Side-chain replacements in a minibinder for a DUF4304 protein

The starting design was a 65-residue minibinder modelled against a DUF4304 domain-containing protein from Bacillaceae.

Target sequence: MLLKGVFMDIKEFKKFVDEVLLANGMKKRRSNYYFDNEDIISVLGLQKTSYTNGYYLNLSYVIKDLNTKEISNYTNGNIRLSFKFKYNRKLTDLIEIHNVEKELLIEQFDKNINKYILSIKSISDLQKLLKKEPELLFHTTLETKKFLDID

Starting binder sequence: MITMFIDRGKKGGKPYASVEVFYYSKKGYLKFVVIVPIEKDDTMEEIGKKALKKAKEIIKIFESL

Modelled complex:
Amino acid sequence: MLLKGVFMDIKEFKKFVDEVLLANGMKKRRSNYYFDNEDIISVLGLQKTSYTNGYYLNLSYVIKDLNTKEISNYTNGNIRLSFKFKYNRKLTDLIEIHNVEKELLIEQFDKNINKYILSIKSISDLQKLLKKEPELLFHTTLETKKFLDID
Amino acid sequence: MITMFIDRGKKGGKPYASVEVFYYSKKGYLKFVVIVPIEKDDTMEEIGKKALKKAKEIIKIFESL
């Protein structure tokens, strides 16, 4: 369905994010969204910018075998990243809600959810991701690198 | 070996990232924070590149001691 020319306000955007993430099998707890799998818990949080009606989608992976305590939010994970959005041939982490059509957000959320959440269930999936995107190693703890046998 | 945890916020009313840097080497362990400006549309990777550039200067001094 084409939603050309449809833009969301802040309340609509937050509702959109909530609905899309829950529809993809994530569970909300307080202000974060969780995708719980056998080996990996993906934790996603929405962060508002200081200056605009802009938002980041921050994700971390929690490796169950490394973490005996419950992770309360996206800032405590073993590997950290943000969703990437492509607007006008430019890649960014930032969603400026007044500058992006809803249809494009639907498409971009689908791509990020499939690539970084639904496809990442096991330790092997995580190892393959880090091999394809080695820049993520700069955002991976030393303990995690040792656990995944990466150096 | 280097790990960076990026916290996007502000400094003096302007968008800045506070980047916590963890550095592990044979010489020892170093933990410090670098502050870098956030340009419009900067990804976490672009912020990381700015932070790494500053971090490498500090690390170079540490290794020379």
């Amino acid at each position: 369905m084409l939603l050309k020319g449809v833009f969301m306000d802040i309340k609509e955007f937050k509702k959109f994010v909530d609905e899309v993430l829950l529809a993809n099998g994530m569970k909300k707890r307080r202000s974060n969204y969780y995708f719980d799998n056998e080996d990996i818990i993906s934790v996603l949080g929405l962060q508002k910018t200081s200056y605009t009606n802009g938002y980041y989608l921050n994700l971390s992976y929690v490796i169950k075998d490394l973490n005996t305590k419950e992770i309360s939010n996206y800032t405590n994970g073993n590997i950290r990243l943000s969703f990437k959005f492509k607007y006008n041939r430019k890649l960014t982490d930032l969603i400026e809600i007044h500058n992006v059509e809803k249809e494009l957000l639907i498409e971009q959320f689908d791509k990020n959810i499939n690539k970084y959440i639904l496809s990442i269930k096991s330790i092997s999936d995580l190892q393959k991701l880090l091999k394809k995107e080695p820049e993520l190693l700069f955002h991976t703890t030393l303990e995690t690198k040792k656990f995944l046998d990466i150096d | 070996m280097i790990t960076m945890f990026i916290d996007r916020g502000k400094k003096g009313g302007k968008p800045y990232a506070s980047v916590e840097v963890f550095y592990y080497s044979k010489k020892g362990y170093l933990k410090f924070v670098v502050i870098v400006p956030i340009e419009k549309d900067d990804t976490m990777e672009e912020i990381g590149k700015k932070a790494l550039k500053k971090a490498k200067e500090i690390i170079k001094i540490f290794e020379s001691l």

All structures and binding effects described here were computed, not measured.

The binder's first strand ran along the target. Its opening residues lay against target F138 to K145, with M4 hydrogen-bonded backbone to backbone with target F138. Further along, binder R8 reached target Y56, N58, S82 and D93. A binder loop and the start of the following helix, positions 40 to 45, met target L81, K84 and the stretch from K90 to E96. Every replacement below was in the binder, and each variant was built on the running best and compared with it.

1. D41Q+T43Y ranked worse. Binder D41 had formed a salt bridge with target K90 and a backbone hydrogen bond to target T92, and neutral Q41 kept neither. In the same loop, the larger Y43 reached target L91 but left K84. Either the lost charge pair or the added bulk could have been responsible.

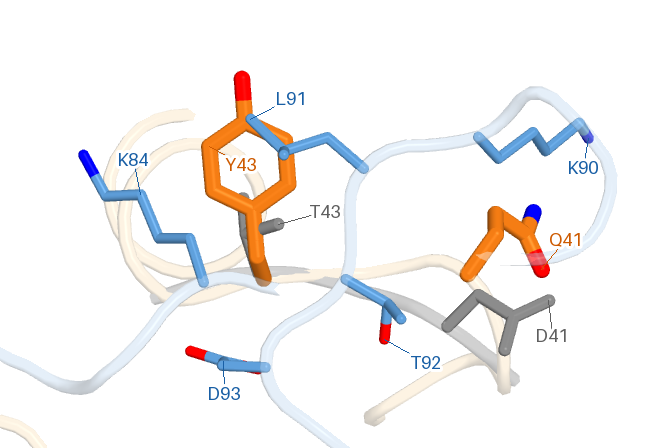
D41Q and T43Y near target K84, K90, T92 and D93, with old side chains gray, new ones orange and target residues blue. Here and below, any dashes link polar atoms that lie close in one sampled model; some don't hold up in repeat predictions, and the text doesn't count them.

2. M1R+I2M left the ranking about level, so the starting design stayed. At the tip of the first strand, R1 gave up methionine's contacts with target L142 and K145. M2 kept the backbone hydrogen bond to target K145 but no longer leaned on F138. These side-chain contacts appeared to be dispensable.

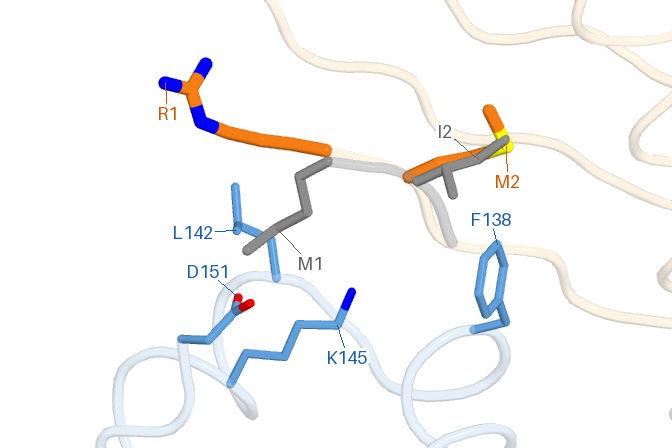
M1R and I2M beside target F138, L142 and K145.

3. M1S+M4L ranked better and became the running best. The small, polar S1 replaced methionine's packing with a hydrogen bond to target K145. L4 preserved the backbone pairing with target F138 and rested against both F138 and H139, plausibly a good setting for a branched hydrophobic side chain. The two contributions could not be separated.

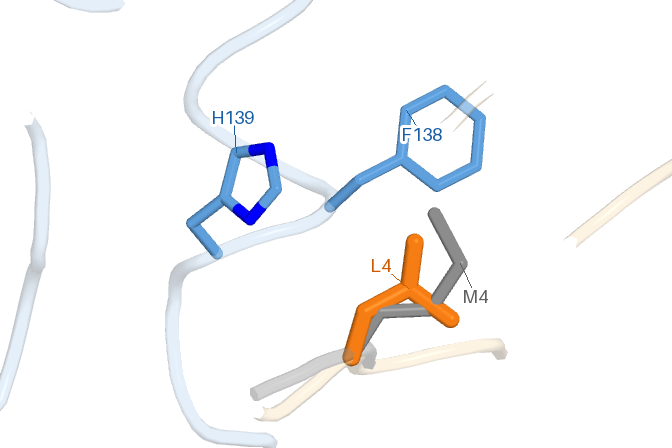
M4L with target F138 and H139.

4. With L4K+D41E, predicted binding was weaker. K4 lost the backbone pairing and packing with target F138 and only grazed H139, while binder residues 1 to 3 lost hydrogen bonds to target K145 and T140. In the loop, E41 held target T92 but lost the K90 salt bridge. The wider disruption suggested that a charge at position 4 had loosened the strand.

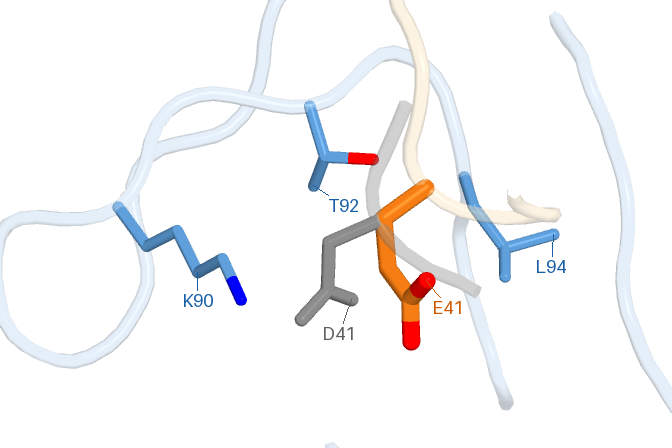
D41E near target K90, T92 and L94.

5. K40P+M44W scored about the same and was not kept. P40 exchanged a salt bridge with target E96 for a backbone hydrogen bond to target Y56. At the start of the helix, W44 left target L81, reached N58 and S82, and added a hydrogen bond to H139. Gains and losses may have cancelled.

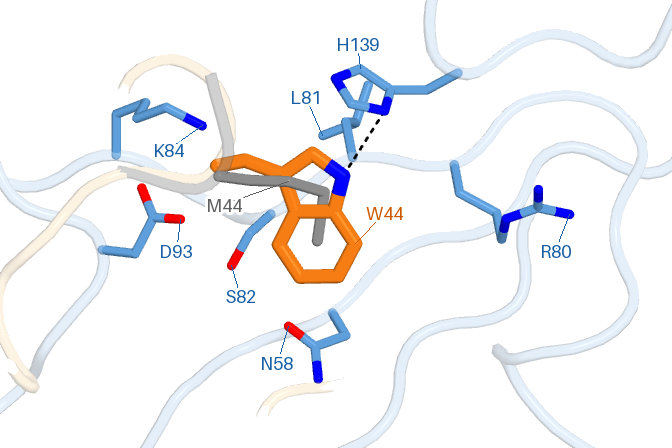
M44W among target N58, L81, S82, D93 and H139.

6. L4S+R8Q ranked far worse, and the binder could no longer be placed reliably on the target. Serine removed most of the hydrophobic side chain that had met target F138 and H139. Glutamine removed the charge that had paired with target D93. Two separate holds along the first strand were probably weakened at once.

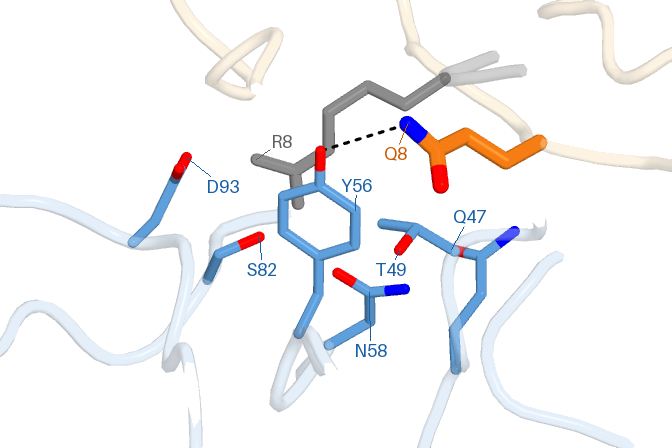
R8Q with target Q47, Y56, N58, S82 and D93.

7. F5Y+D41E was superior by the score and was carried forward. In the first strand, Y5 kept an aromatic ring against target R80, and neighbouring binder L4 gained a backbone hydrogen bond to that arginine. E41 again held target T92 without the K90 salt bridge, and now lay near the like charge of target E96. The strand contact seemed the likelier benefit, and D41E's presence here pointed to L4K as the problem in variant 4.

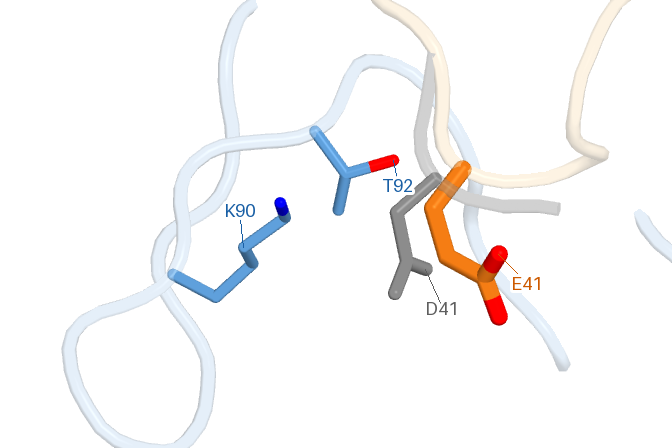
D41E beside target K90 and T92.

8. I2E+L52M was inferior by the score. E2 retained the backbone hydrogen bond to target K145 but lost contact with F138, and binder T3 stopped resting on target T140. M52, in the helix, still touched target F138. Since variant 2 had tolerated losing the same contact at position 2, a carboxylate near this aromatic ring or the change at 52 was a likelier cause.

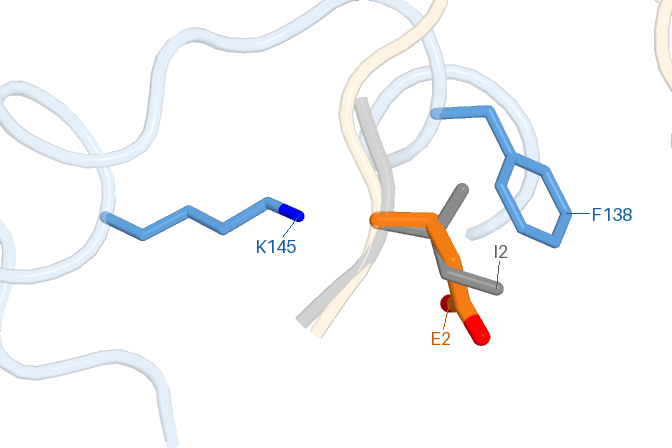
I2E near target F138 and K145.

9. Predicted binding was far weaker for E41L+T43E, and no dependable bound arrangement emerged. Binder E41 had bonded to target T92 through its backbone, and T43 had nestled against target K84, T92 and D93. A glutamate at 43 may have been repelled by D93, while leucine brought a nonpolar side chain into charged surroundings.

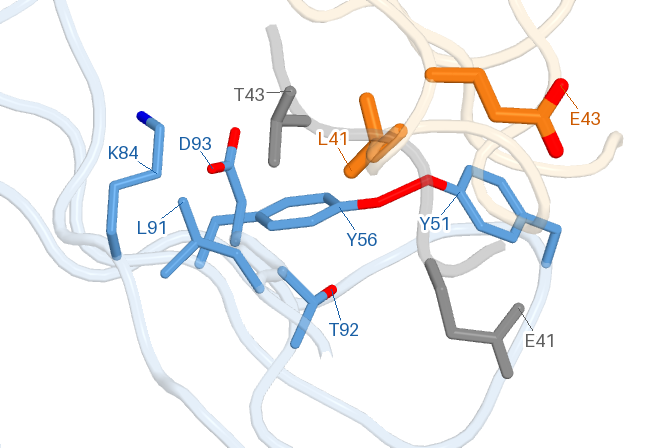
E41L and T43E laid onto the earlier design's pose, near target K84, L91, T92 and D93.

10. S1H+M44L ranked worse. H1 kept the hydrogen bond to target K145 and added packing against L142 and K145. L44 retained target L81 and the backbone hydrogen bond to D93, but traded H139 for S82. Leucine's shorter reach may have mattered, and the extra contacts at the strand tip did not yield a net gain.

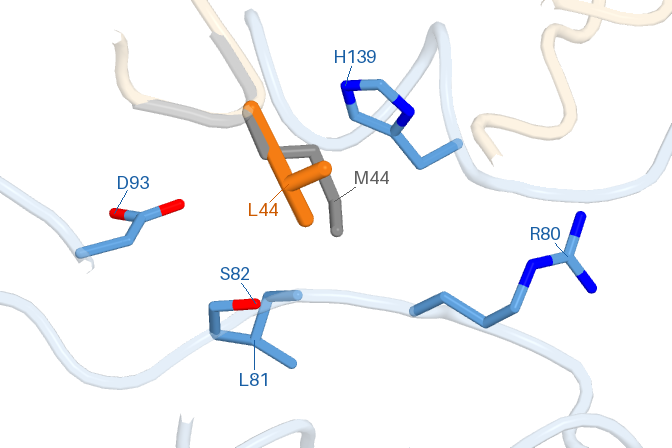
M44L with target L81, S82, D93 and H139.

11. For T3K+M44F, predicted binding was weaker. Binder T3 had hydrogen-bonded to the backbone of target T140, whereas K3 only lay against T141. F44 kept methionine's contacts and added target R80, whose hydrogen bond with the binder backbone shifted from L4 to I6. Loss of the short hydroxyl side chain was a plausible cause, though the ring at 44 may also have disturbed the strand.

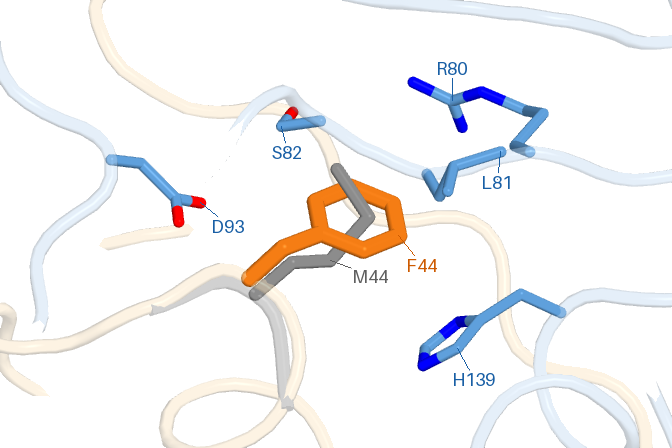
M44F among target R80, L81, D93 and H139.

12. R8A+K10Q was far inferior by the score, leaving the binder's position uncertain. Alanine could not reproduce R8's salt bridge with target D93, its hydrogen bonds to N58 and S82, or its reach to Y56. Binder K10, which had bonded to the backbone of target S50, also lost its charge. Together with variant 6, this suggested that R8 was an anchor, although it was never replaced alone.

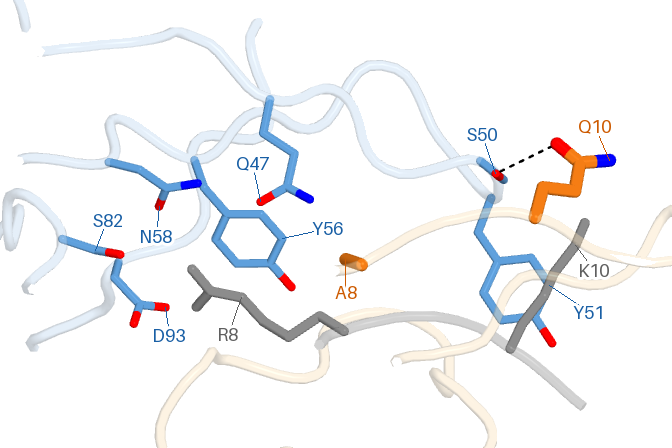
R8A and K10Q near target S50, Y56, N58, S82 and D93.

13. Y24L+K40P gave stronger predicted binding and became the running best. On the second strand, L24 still met target L142, and binder T3 gained contacts with target T141 and L142 and a hydrogen bond to K145. P40 gave up the target E96 salt bridge, sat against Y51 and T52, and formed a backbone hydrogen bond to Y56. Binder R8 lost its hydrogen bonds to target N58 and S82 but kept its salt bridge. The smaller leucine may have let the first strand settle closer, while proline may have steadied the loop.

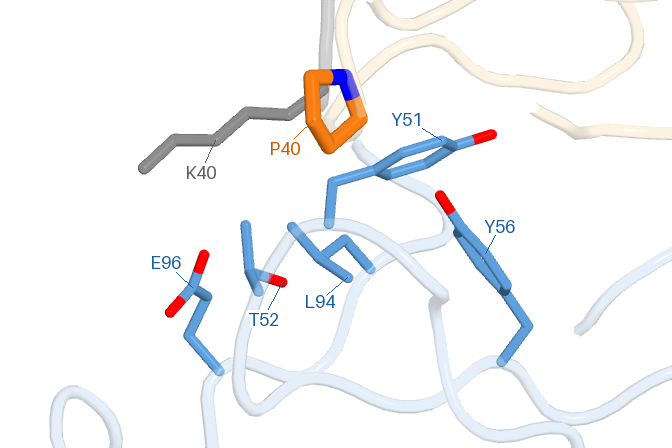
K40P with target Y51, T52, Y56 and E96.

14. Y5K+Y29L made little difference to the ranking and was not adopted. Like tyrosine, K5 lay along target R80 and hydrogen-bonded to the backbone of T75, so a ring seemed unnecessary there. On the third strand, L29 only brushed target L142. Binder R8 regained its two hydrogen bonds, while L4 lost its packing against target F138.

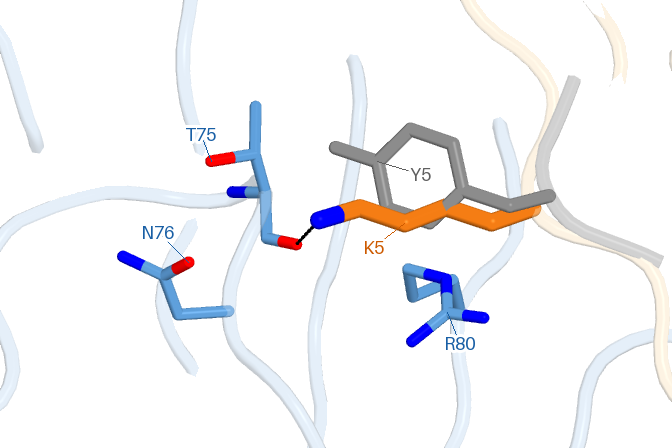
Y5K beside target T75 and R80.

15. L24V+D42S ranked worse. V24 still touched target L142, but binder F22 and T3 lost their contacts with it, and T3 also left target T141. Loop position 42 had little contact with the target before or after. Valine may have been too short to support the cluster around target L142.

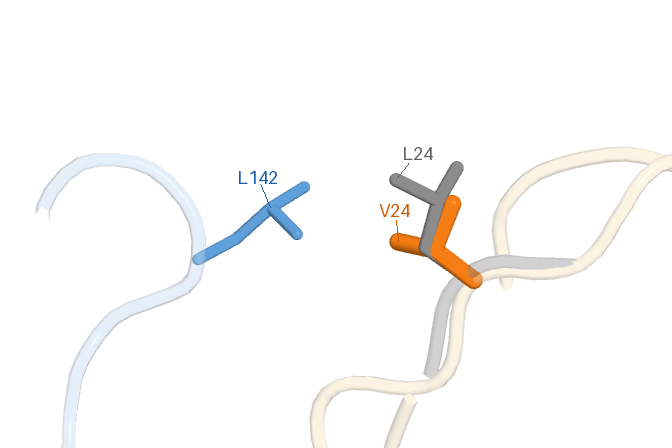
L24V next to target L142.

16. L24F+P40I was inferior by the score. F24 remained against target L142, yet binder T3 lost all three contacts it had gained in variant 13. I40 kept target Y51 and the backbone hydrogen bond to Y56, exchanging T52 for L94. As with the original tyrosine, a ring at 24 may have held the first strand away, though the loss of proline could also have contributed.

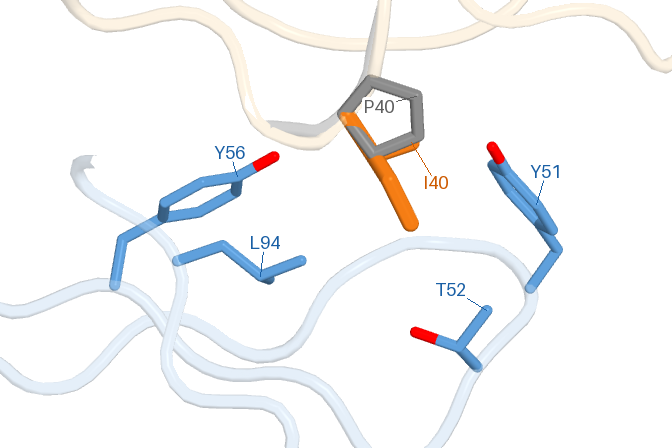
P40I with target Y51, T52, Y56 and L94.

17. T3L+L24Y had weaker predicted binding. L3 lay against target H139, T140 and T141 but, lacking a hydroxyl, lost the hydrogen bonds to T140 and K145. Y24 still met target L142, while binder F22 no longer did. Binder L4 and Y5 also lost hydrogen bonds to target R80 and T75, suggesting that the disturbance had spread along the strand.

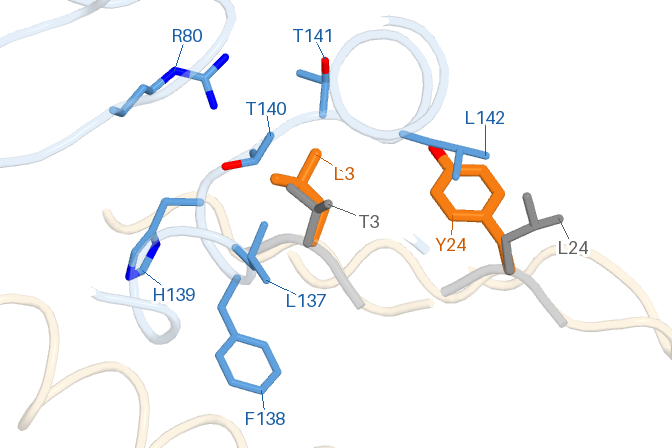
T3L and L24Y near target H139, T140, T141 and L142.

The best design overall was variant 13, carrying M1S+M4L+F5Y+Y24L+K40P+D41E. It ranked far better than the starting design, and its interface was predicted with confidence.

Final binder sequence: SITLYIDRGKKGGKPYASVEVFYLSKKGYLKFVVIVPIEPEDTMEEIGKKALKKAKEIIKIFESL

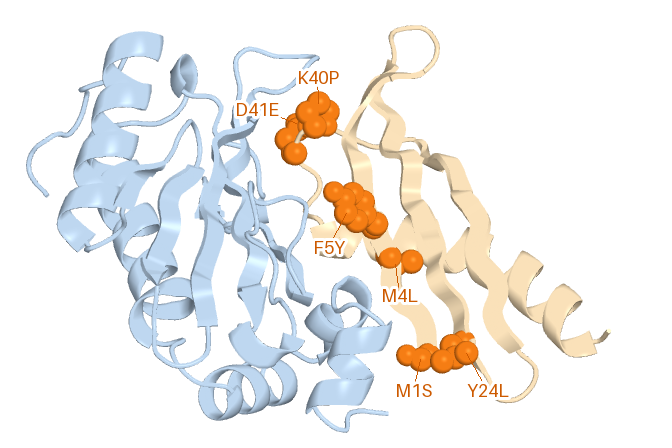
The final complex, with the target pale blue, the binder pale orange and side chains that differ from the start as orange spheres.

Because replacements came in pairs, preferences at single positions remain inferences. The predictions favor a binder whose first strand pairs with the backbone of target F138, with a hydrophobic leucine at position 4 near F138 and H139 and a threonine at 3 bonding to target T140 and K145. They favor arginine at 8 opposite target D93, with lysine at 10 by target S50. Around target L142, a medium-sized leucine at binder position 24 was preferred to valine or an aromatic ring. Serine suited position 1, and position 5 accepted tyrosine or lysine, both able to lie along target R80 and bond to T75.

In the loop and helix, the predictions favor proline at 40 against target Y51, glutamate at 41 by target T92, a small, uncharged threonine at 43, and a flexible methionine at 44 spanning target L81 and H139. They disfavor lysine or serine at 4, loss of the hydroxyl at 3, loss of the positive charge at 8, and an added acid at 2 or at 43, the latter beside target D93.